Designing a nanobody against the ribosomal silencing factor RsfS

The site on Butyrivibrio RsfS mixes aliphatic and aromatic side chains with charged ones across its strands, helices and loops. A binder must cover the greasy patches without stranding a charge or polar group away from water.

The target sequence is MDKILNTIYNAIDDKKGGNTRILDISAITTISDYFIVTSGNNYNQVRAIADNVEEELLKKHGMRPERVEGYNNGEWILLDYIDYVIHVFDREQRLFYDIERIWSDGKEIEVK

The starting nanobody is EVQLVESGGGLVQAGGSLRLSCVASGIRASLEFMAWYRQPPGNERDWVATIIGGSTNYADSVKGRFTVSRDNAKNTLYLQMNSLEPEDTATYYCWDPIYLIWGQGTLVTVSS

Predicted complex (target, then binder):
């Protein structure tokens, strides 16, 4: 696993992120290299996951996000690191399950 | 930054066809990973179709009748809807799952 991906995964796992998916999309698109989806059970956990990912990426790799969306909402947070796009959803959000289903049927994209 | 604008909705007779458009704009706008959703009156938003790179996927209820395509030169995503049924009546949205951006929607009404 890529060192940056390992940092992201461990930061999510430290905050008990659920149903985490890491997809290498670099072979089929120019948008980004990795698409990461995870979930928290509530507003506080969603923010805690996002906070920890930001903190660990800065601490261990000096990385800052290009853009952060949805932080104050807590139902969905986007952390855009250009080559790494991270979505943290409240597990009750319909969109989380739609993304999870679409990606689990994505026969052209695999976690590496 | 990324903006999505749908058009092409209207009133059509059952059995008819419509072509919806979604124009994407912004520095990092891309059509490589996009989706169509619809919201029937008084109901929640439902997934219709996804395009990921060269692959397309469709909800069972529209498979064989709807086709997603794109024109990268015009930054436009299309939804060709054939053999329309009253159950297809909805506001149709395009969606950018990278930035979680929705368009404003375009209303399609299919009459008996």

All structures and effects here come from computation, not experiment. Numbering is sequential along each chain, not an antibody scheme. Residues belong to the binder unless labelled as the target's. Each round mutates the template, the best design so far.

Round 1. R28 in CDR1 forms a salt bridge with target D80, S55 in CDR2 has no stable contact, and L100 in CDR3 rests on target W76 and H87. After R28Y/S55G/L100D, written R28->Y/S55->G/L100->D, is the binder predicted to bind more or less avidly?

Result: Far less avidly, it seems, and no reliable pose emerges. Losing the salt bridge and placing a carboxylate against aromatic rings could both hurt, but their effects cannot be separated.

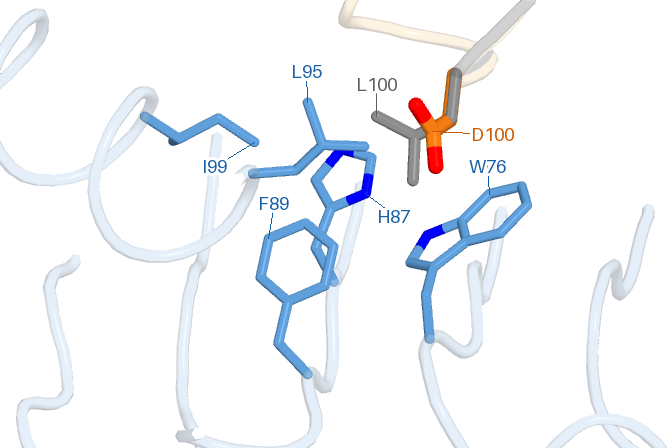
L100->D, overlaid on the earlier pose near target W76 and H87, with the old side chain gray, the new one orange and target residues blue. Dashes in these pictures mark polar contacts in a single prediction; a bond that most other predictions lack is treated as absent in the text.

Round 2. L100 lies against target W76 and H87. Characterise the predicted binding outcome of L100->Q.

Result: Impaired binding, with no dependable pose. Even a neutral amide appears to be a poor substitute for hydrocarbon beside these rings.

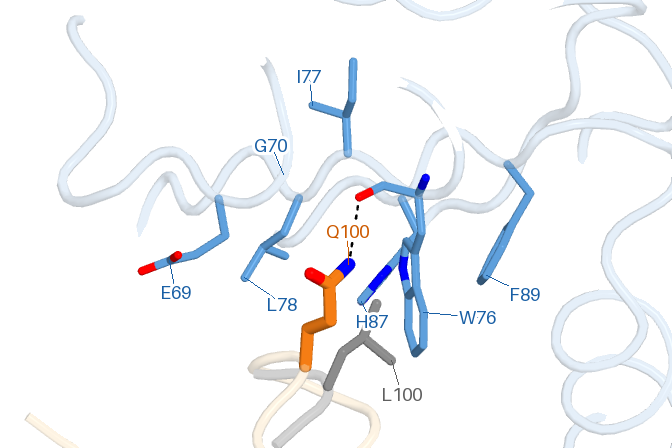
L100->Q beside target W76, L78 and H87.

Round 3. F33 in CDR1 touches target F35 and W103, G53 in CDR2 grazes target I28, and L100 meets target W76 and H87. What is the predicted effect of F33->Y/G53->A/L100->Y on binding?

Result: Negative. Y100 reaches further, to target F89, L95 and I99, and hydrogen-bonds to target D98. However, Y33 shifts to target I28, A53 finds no steady partner, and D46 loses its salt bridge to target R94. Gains at one spot may be outweighed by disruption elsewhere.

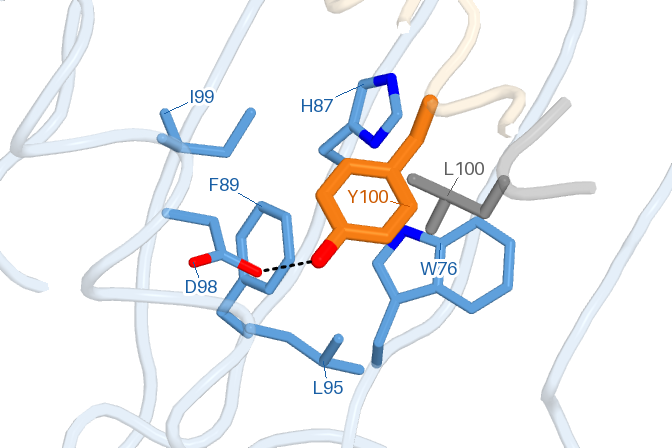
L100->Y among target W76, F89, L95 and D98.

Round 4. The backbone of P97 in CDR3 hydrogen-bonds to target H87. How would you characterise the modelled impact of P97->I on the bound state?

Result: The bound state is stabilised, and this design becomes the template. I97 only brushes target F35, I102 and W103. The H87 bond now comes from I98, and Y99 lies on target I31 and V85 instead of R67. Removing proline's constraint may let the loop settle differently.

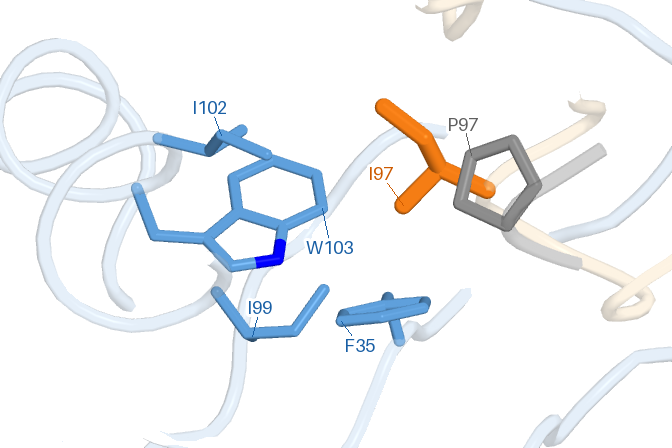
P97->I near target F35, I102 and W103.

Round 5. Y99 in CDR3 covers target I31 and V85. Classify the predicted effect of Y99->F on interface affinity: enhancing, neutral, or detrimental?

Result: Neutral, so the template stays. F99 covers the same residues, suggesting that the ring does the work and the hydroxyl is dispensable.

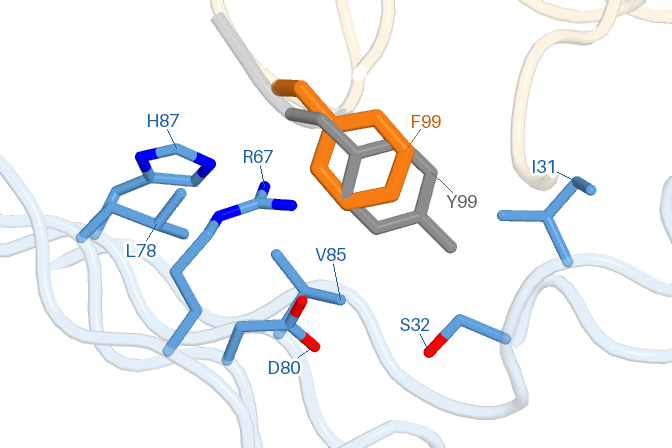
Y99->F beside target I31 and V85.

Round 6. S30 in CDR1 sits against target I31. Is S30->R predicted to strengthen binding?

Result: No, binding gets weaker. R30 keeps that contact and adds a hydrogen bond to target T30, so the contacts do not explain the loss. The loop may prefer a small polar residue here.

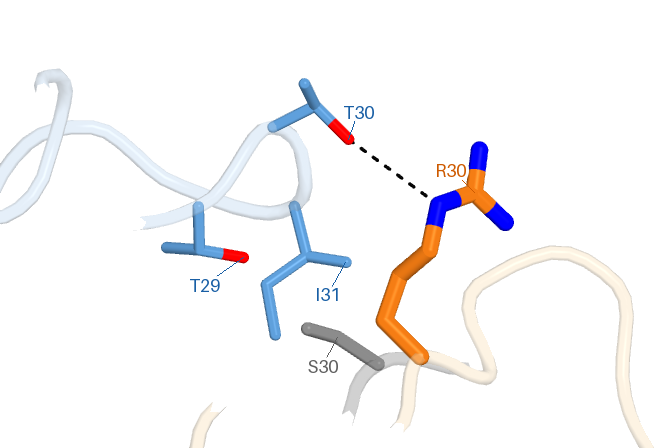
S30->R near target T29, T30 and I31.

Round 7. E32 in CDR1 lies along target I28 and T29. After E32->L, is the binder expected to bind more or less avidly?

Result: Less avidly, it seems. L32 touches the same residues, but F33 loses target T29 and I98 loses target F35. Glutamate may offer enough packing through its carbon stem while its charge stays in water.

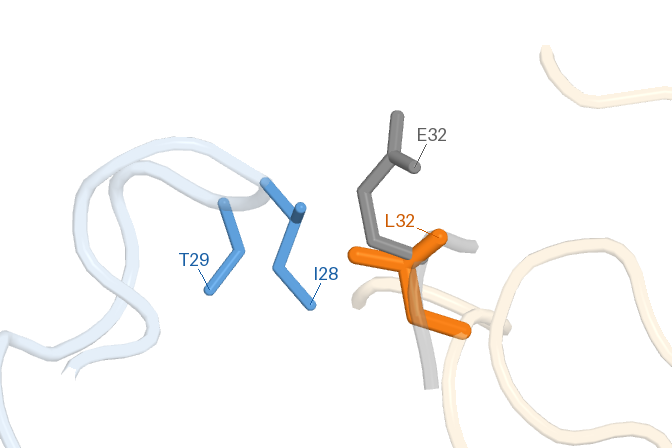
E32->L beside target I28 and T29.

Round 8. I52 in CDR2 makes glancing contact with target I102 and W103. Characterise the predicted binding outcome of I52->F.

Result: Essentially unchanged binding, and the template stays. F52 packs against target L23, I102, W103 and I109, but F33 loses target W103. The two rings may compete for one surface.

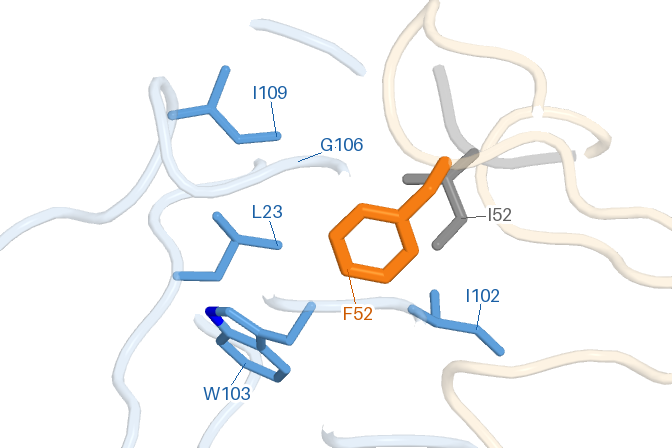
I52->F among target L23, I102, W103 and I109.

Round 9. S30 touches target I31, N57 in CDR2 skims target D105, and I97 brushes target F35, I102 and W103. What is the predicted effect of S30->V/N57->H/I97->Y?

Result: Negative, and strongly so. The model finds no convincing pose. Tyrosine might crowd position 97, but any of these mutations could be responsible.

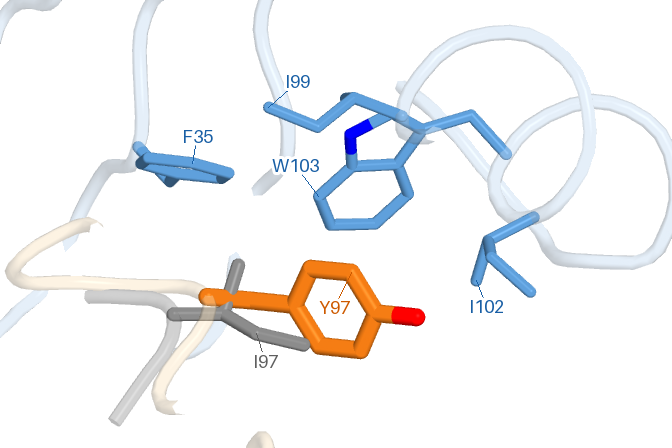
I97->Y near target F35, I102 and W103.

Round 10. R28 pairs with target D80 and contacts target I82, F33 touches target I25, I28, T29 and W103, and S55 has no regular partner. How would you characterise the modelled impact of R28->S/F33->W/S55->P on the bound state?

Result: The bound state is greatly destabilised, leaving no trustworthy pose. Serine cannot replace the salt bridge and proline may distort CDR2, so this says little about tryptophan alone.

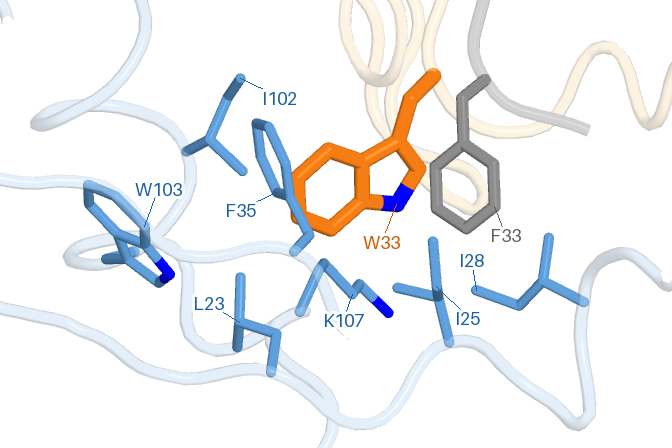
F33->W near target I25, I28, F35 and W103.

Round 11. G53 grazes target I28 and N57 skims target D105. I98 in CDR3 packs against target F35 and V85, and its backbone bonds to target H87. Is G53->A/N57->D/I98->R enhancing, neutral, or detrimental for predicted affinity?

Result: Detrimental. A53 meets target I28 and D57 barely reaches target R101. R98 keeps the backbone bond but loses the packing, while S30 and Y99 both leave target I31. A charge in this greasy area is a plausible cause, though it is not tested alone.

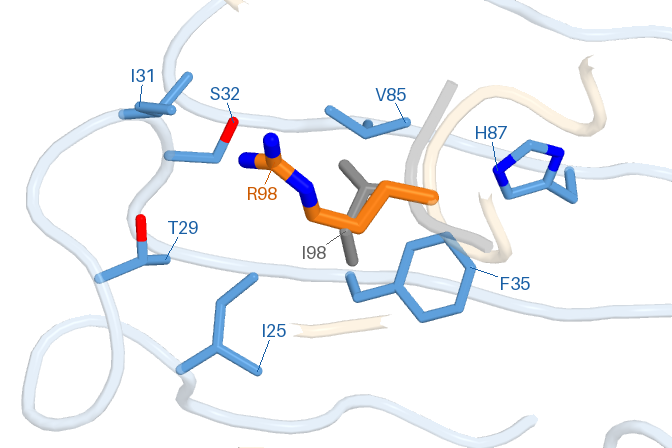
I98->R near target F35, V85 and H87.

Round 12. F33 contacts target I25, I28, T29 and W103, Y99 covers target I31 and V85, and L100 meets target W76 and H87. Is F33->W/Y99->F/L100->I predicted to strengthen binding?

Result: Yes, it strengthens binding, and the new template carries all three mutations. W33 spans target L23, I25, F35 and I102, F99 keeps its partners, and I100 adds target F89, L95 and I99. Since Y99->F alone was neutral, better nonpolar filling at 33, 100 or both is the likely reason.

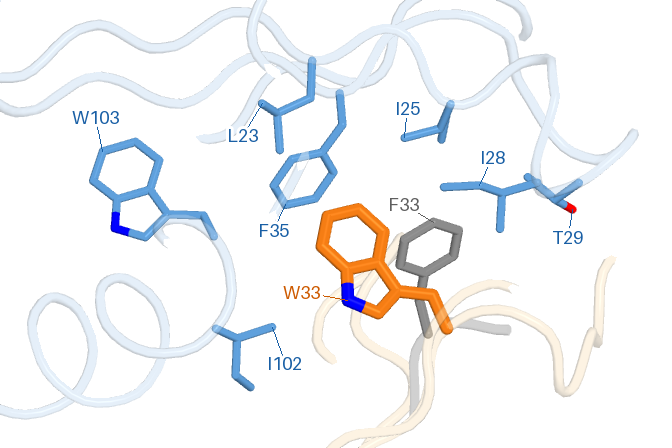
F33->W among target L23, I25, F35 and I102.

Round 13. G53 lies just within reach of target I28. After G53->W, is the binder predicted to bind more or less avidly?

Result: Much less avidly, it seems. W53 presses on target I28 and G106, while E32 loses target I28 and T29. A side chain here may displace CDR1 or strain the CDR2 turn, which would also fit the setbacks of both designs containing A53.

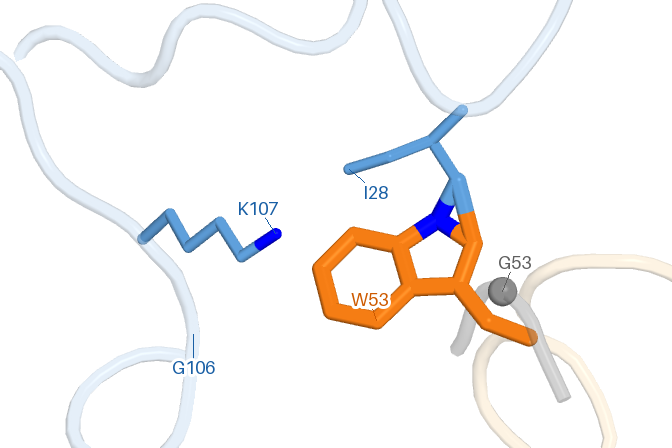
G53->W beside target I28 and G106.

Round 14. N57 only skims target D105. Characterise the predicted binding outcome of N57->S.

Result: Improved binding, and S57 joins the template. It barely reaches target I109, and W33 loses target L23, so the contacts offer no clear explanation. A smaller residue may simply fit this edge more easily.

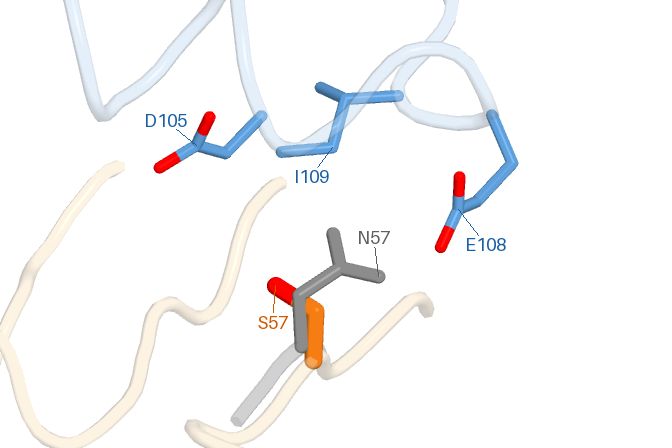
N57->S near target D105 and I109.

Round 15. T50 in CDR2 lightly touches target I102 and I109. What is the predicted effect of T50->P?

Result: Negative, by a wide margin. P50 still grazes target I102, but CDR1 shifts: R28 stops packing on target I31, and E32 leaves target I28 and T29. Proline lacks a backbone NH and probably disturbs the strand supporting CDR2.

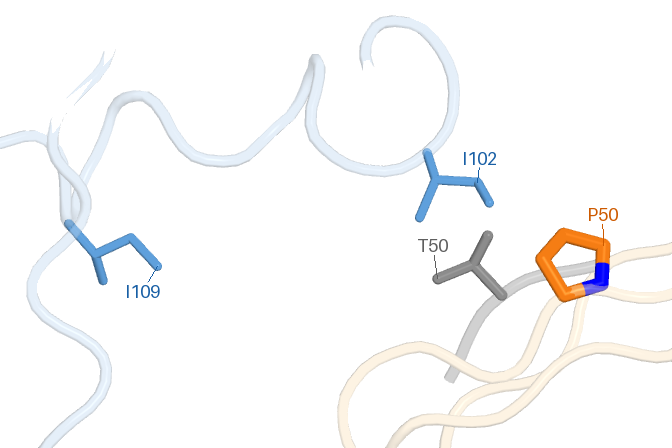
T50->P near target I102 and I109.

Round 16. I100 nestles among target W76, H87, F89, L95 and I99. How would you characterise the modelled impact of I100->L on the bound state?

Result: The bound state is greatly destabilised. L100 retains only target W76 and H87, and framework residues Y37 and R45 lose hydrogen bonds to target D98 and R94, respectively. This reversal isolates a contribution from isoleucine. The two residues are isomers, so branching next to the backbone probably supplies the better fit.

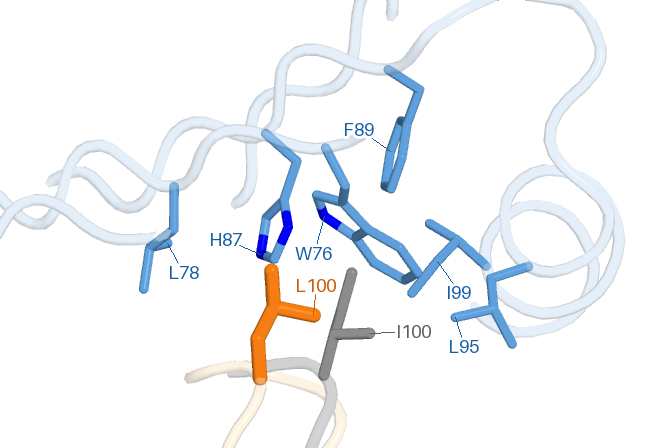
I100->L among target W76, H87, F89, L95 and I99.

Round 17. S30 rests on target I31. Classify the predicted effect of S30->V on affinity: enhancing, neutral, or detrimental?

Result: Strongly detrimental. V30 still touches target I31, but R28 no longer packs there, and framework W102 loses target L95. As with arginine, extra bulk may unsettle the loop. This mutation may also have contributed in round 9.

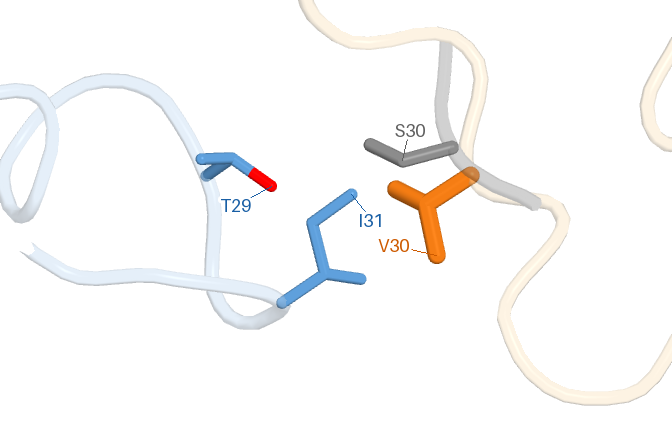
S30->V beside target T29 and I31.

Round 18. G54 in CDR2 has no lasting contact with the target. Is G54->D predicted to strengthen binding?

Result: No, binding stays about the same, and the template is kept. D54 also makes no steady contact, so its charge presumably remains in water.

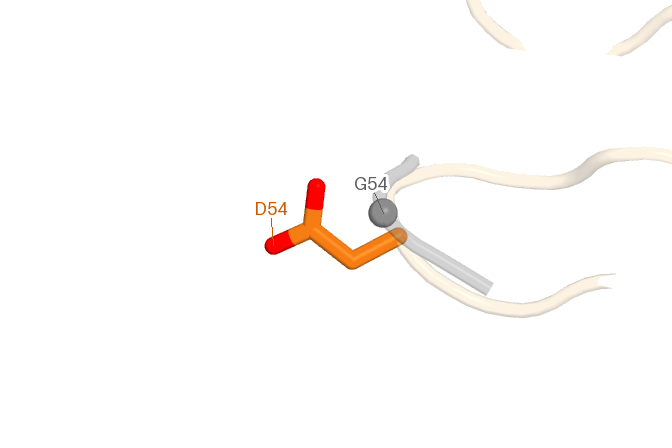
G54->D, with no target residue close enough to draw.

Round 19. W33 contacts target I25, I28, F35 and I102, and I52 touches target I28 and I109. I98 lies on target I25 and T29, with its backbone bonded to target H87. After W33->Y/I52->L/I98->Q, is the binder expected to bind more or less avidly?

Result: Far less avidly, it seems, with no credible pose. Shrinking the ring at 33 and making 98 polar could both erode nonpolar packing, although no single mutation can be blamed.

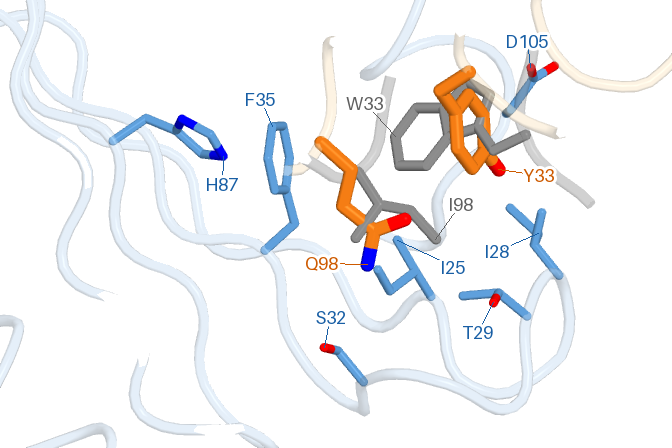
W33->Y/I98->Q near target I25, I28, T29 and F35.

The best design comes from round 14 and carries F33->W/N57->S/P97->I/Y99->F/L100->I. Its modelled interface is confident, and it is predicted to bind far better than the starting nanobody.

Its sequence is EVQLVESGGGLVQAGGSLRLSCVASGIRASLEWMAWYRQPPGNERDWVATIIGGSTSYADSVKGRFTVSRDNAKNTLYLQMNSLEPEDTATYYCWDIIFIIWGQGTLVTVSS

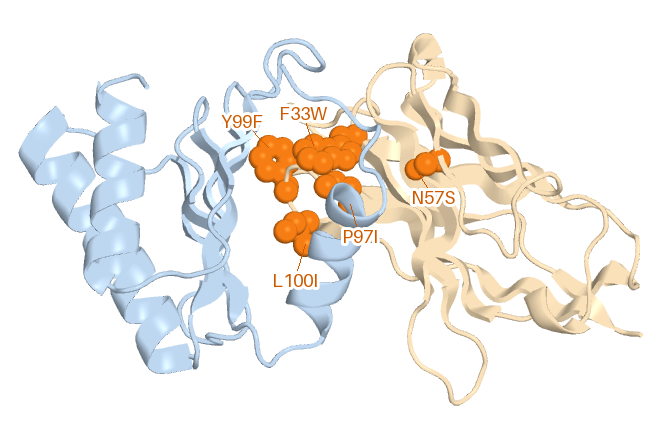
The final complex, with the target pale blue, the binder pale orange and side chains that differ from the start as orange spheres.

For this target, the predictions favor a closely fitted nonpolar centre. Position 100 prefers isoleucine against target W76, H87, F89, L95 and I99, and position 97 prefers isoleucine to proline. Either phenylalanine or tyrosine at 99 covers target I31 and V85. W33 and I98 cover the area around target I25, though neither is tested alone, while W95 lies on target L95 and I99.

Around that centre, the favored design keeps R28 paired with target D80, E44 with target R94, and R45 with target D98, along with the backbone bond from I98 to target H87. The predictions also favor serine at 30 and 57, glutamate at 32 and glycine at 53, and they tolerate phenylalanine at 52 and aspartate at 54. They argue against proline at 50, added bulk at 30 or 53, and polar replacements at 100 and probably 98. Extra contacts at one residue are a poor guide when its neighbours lose theirs.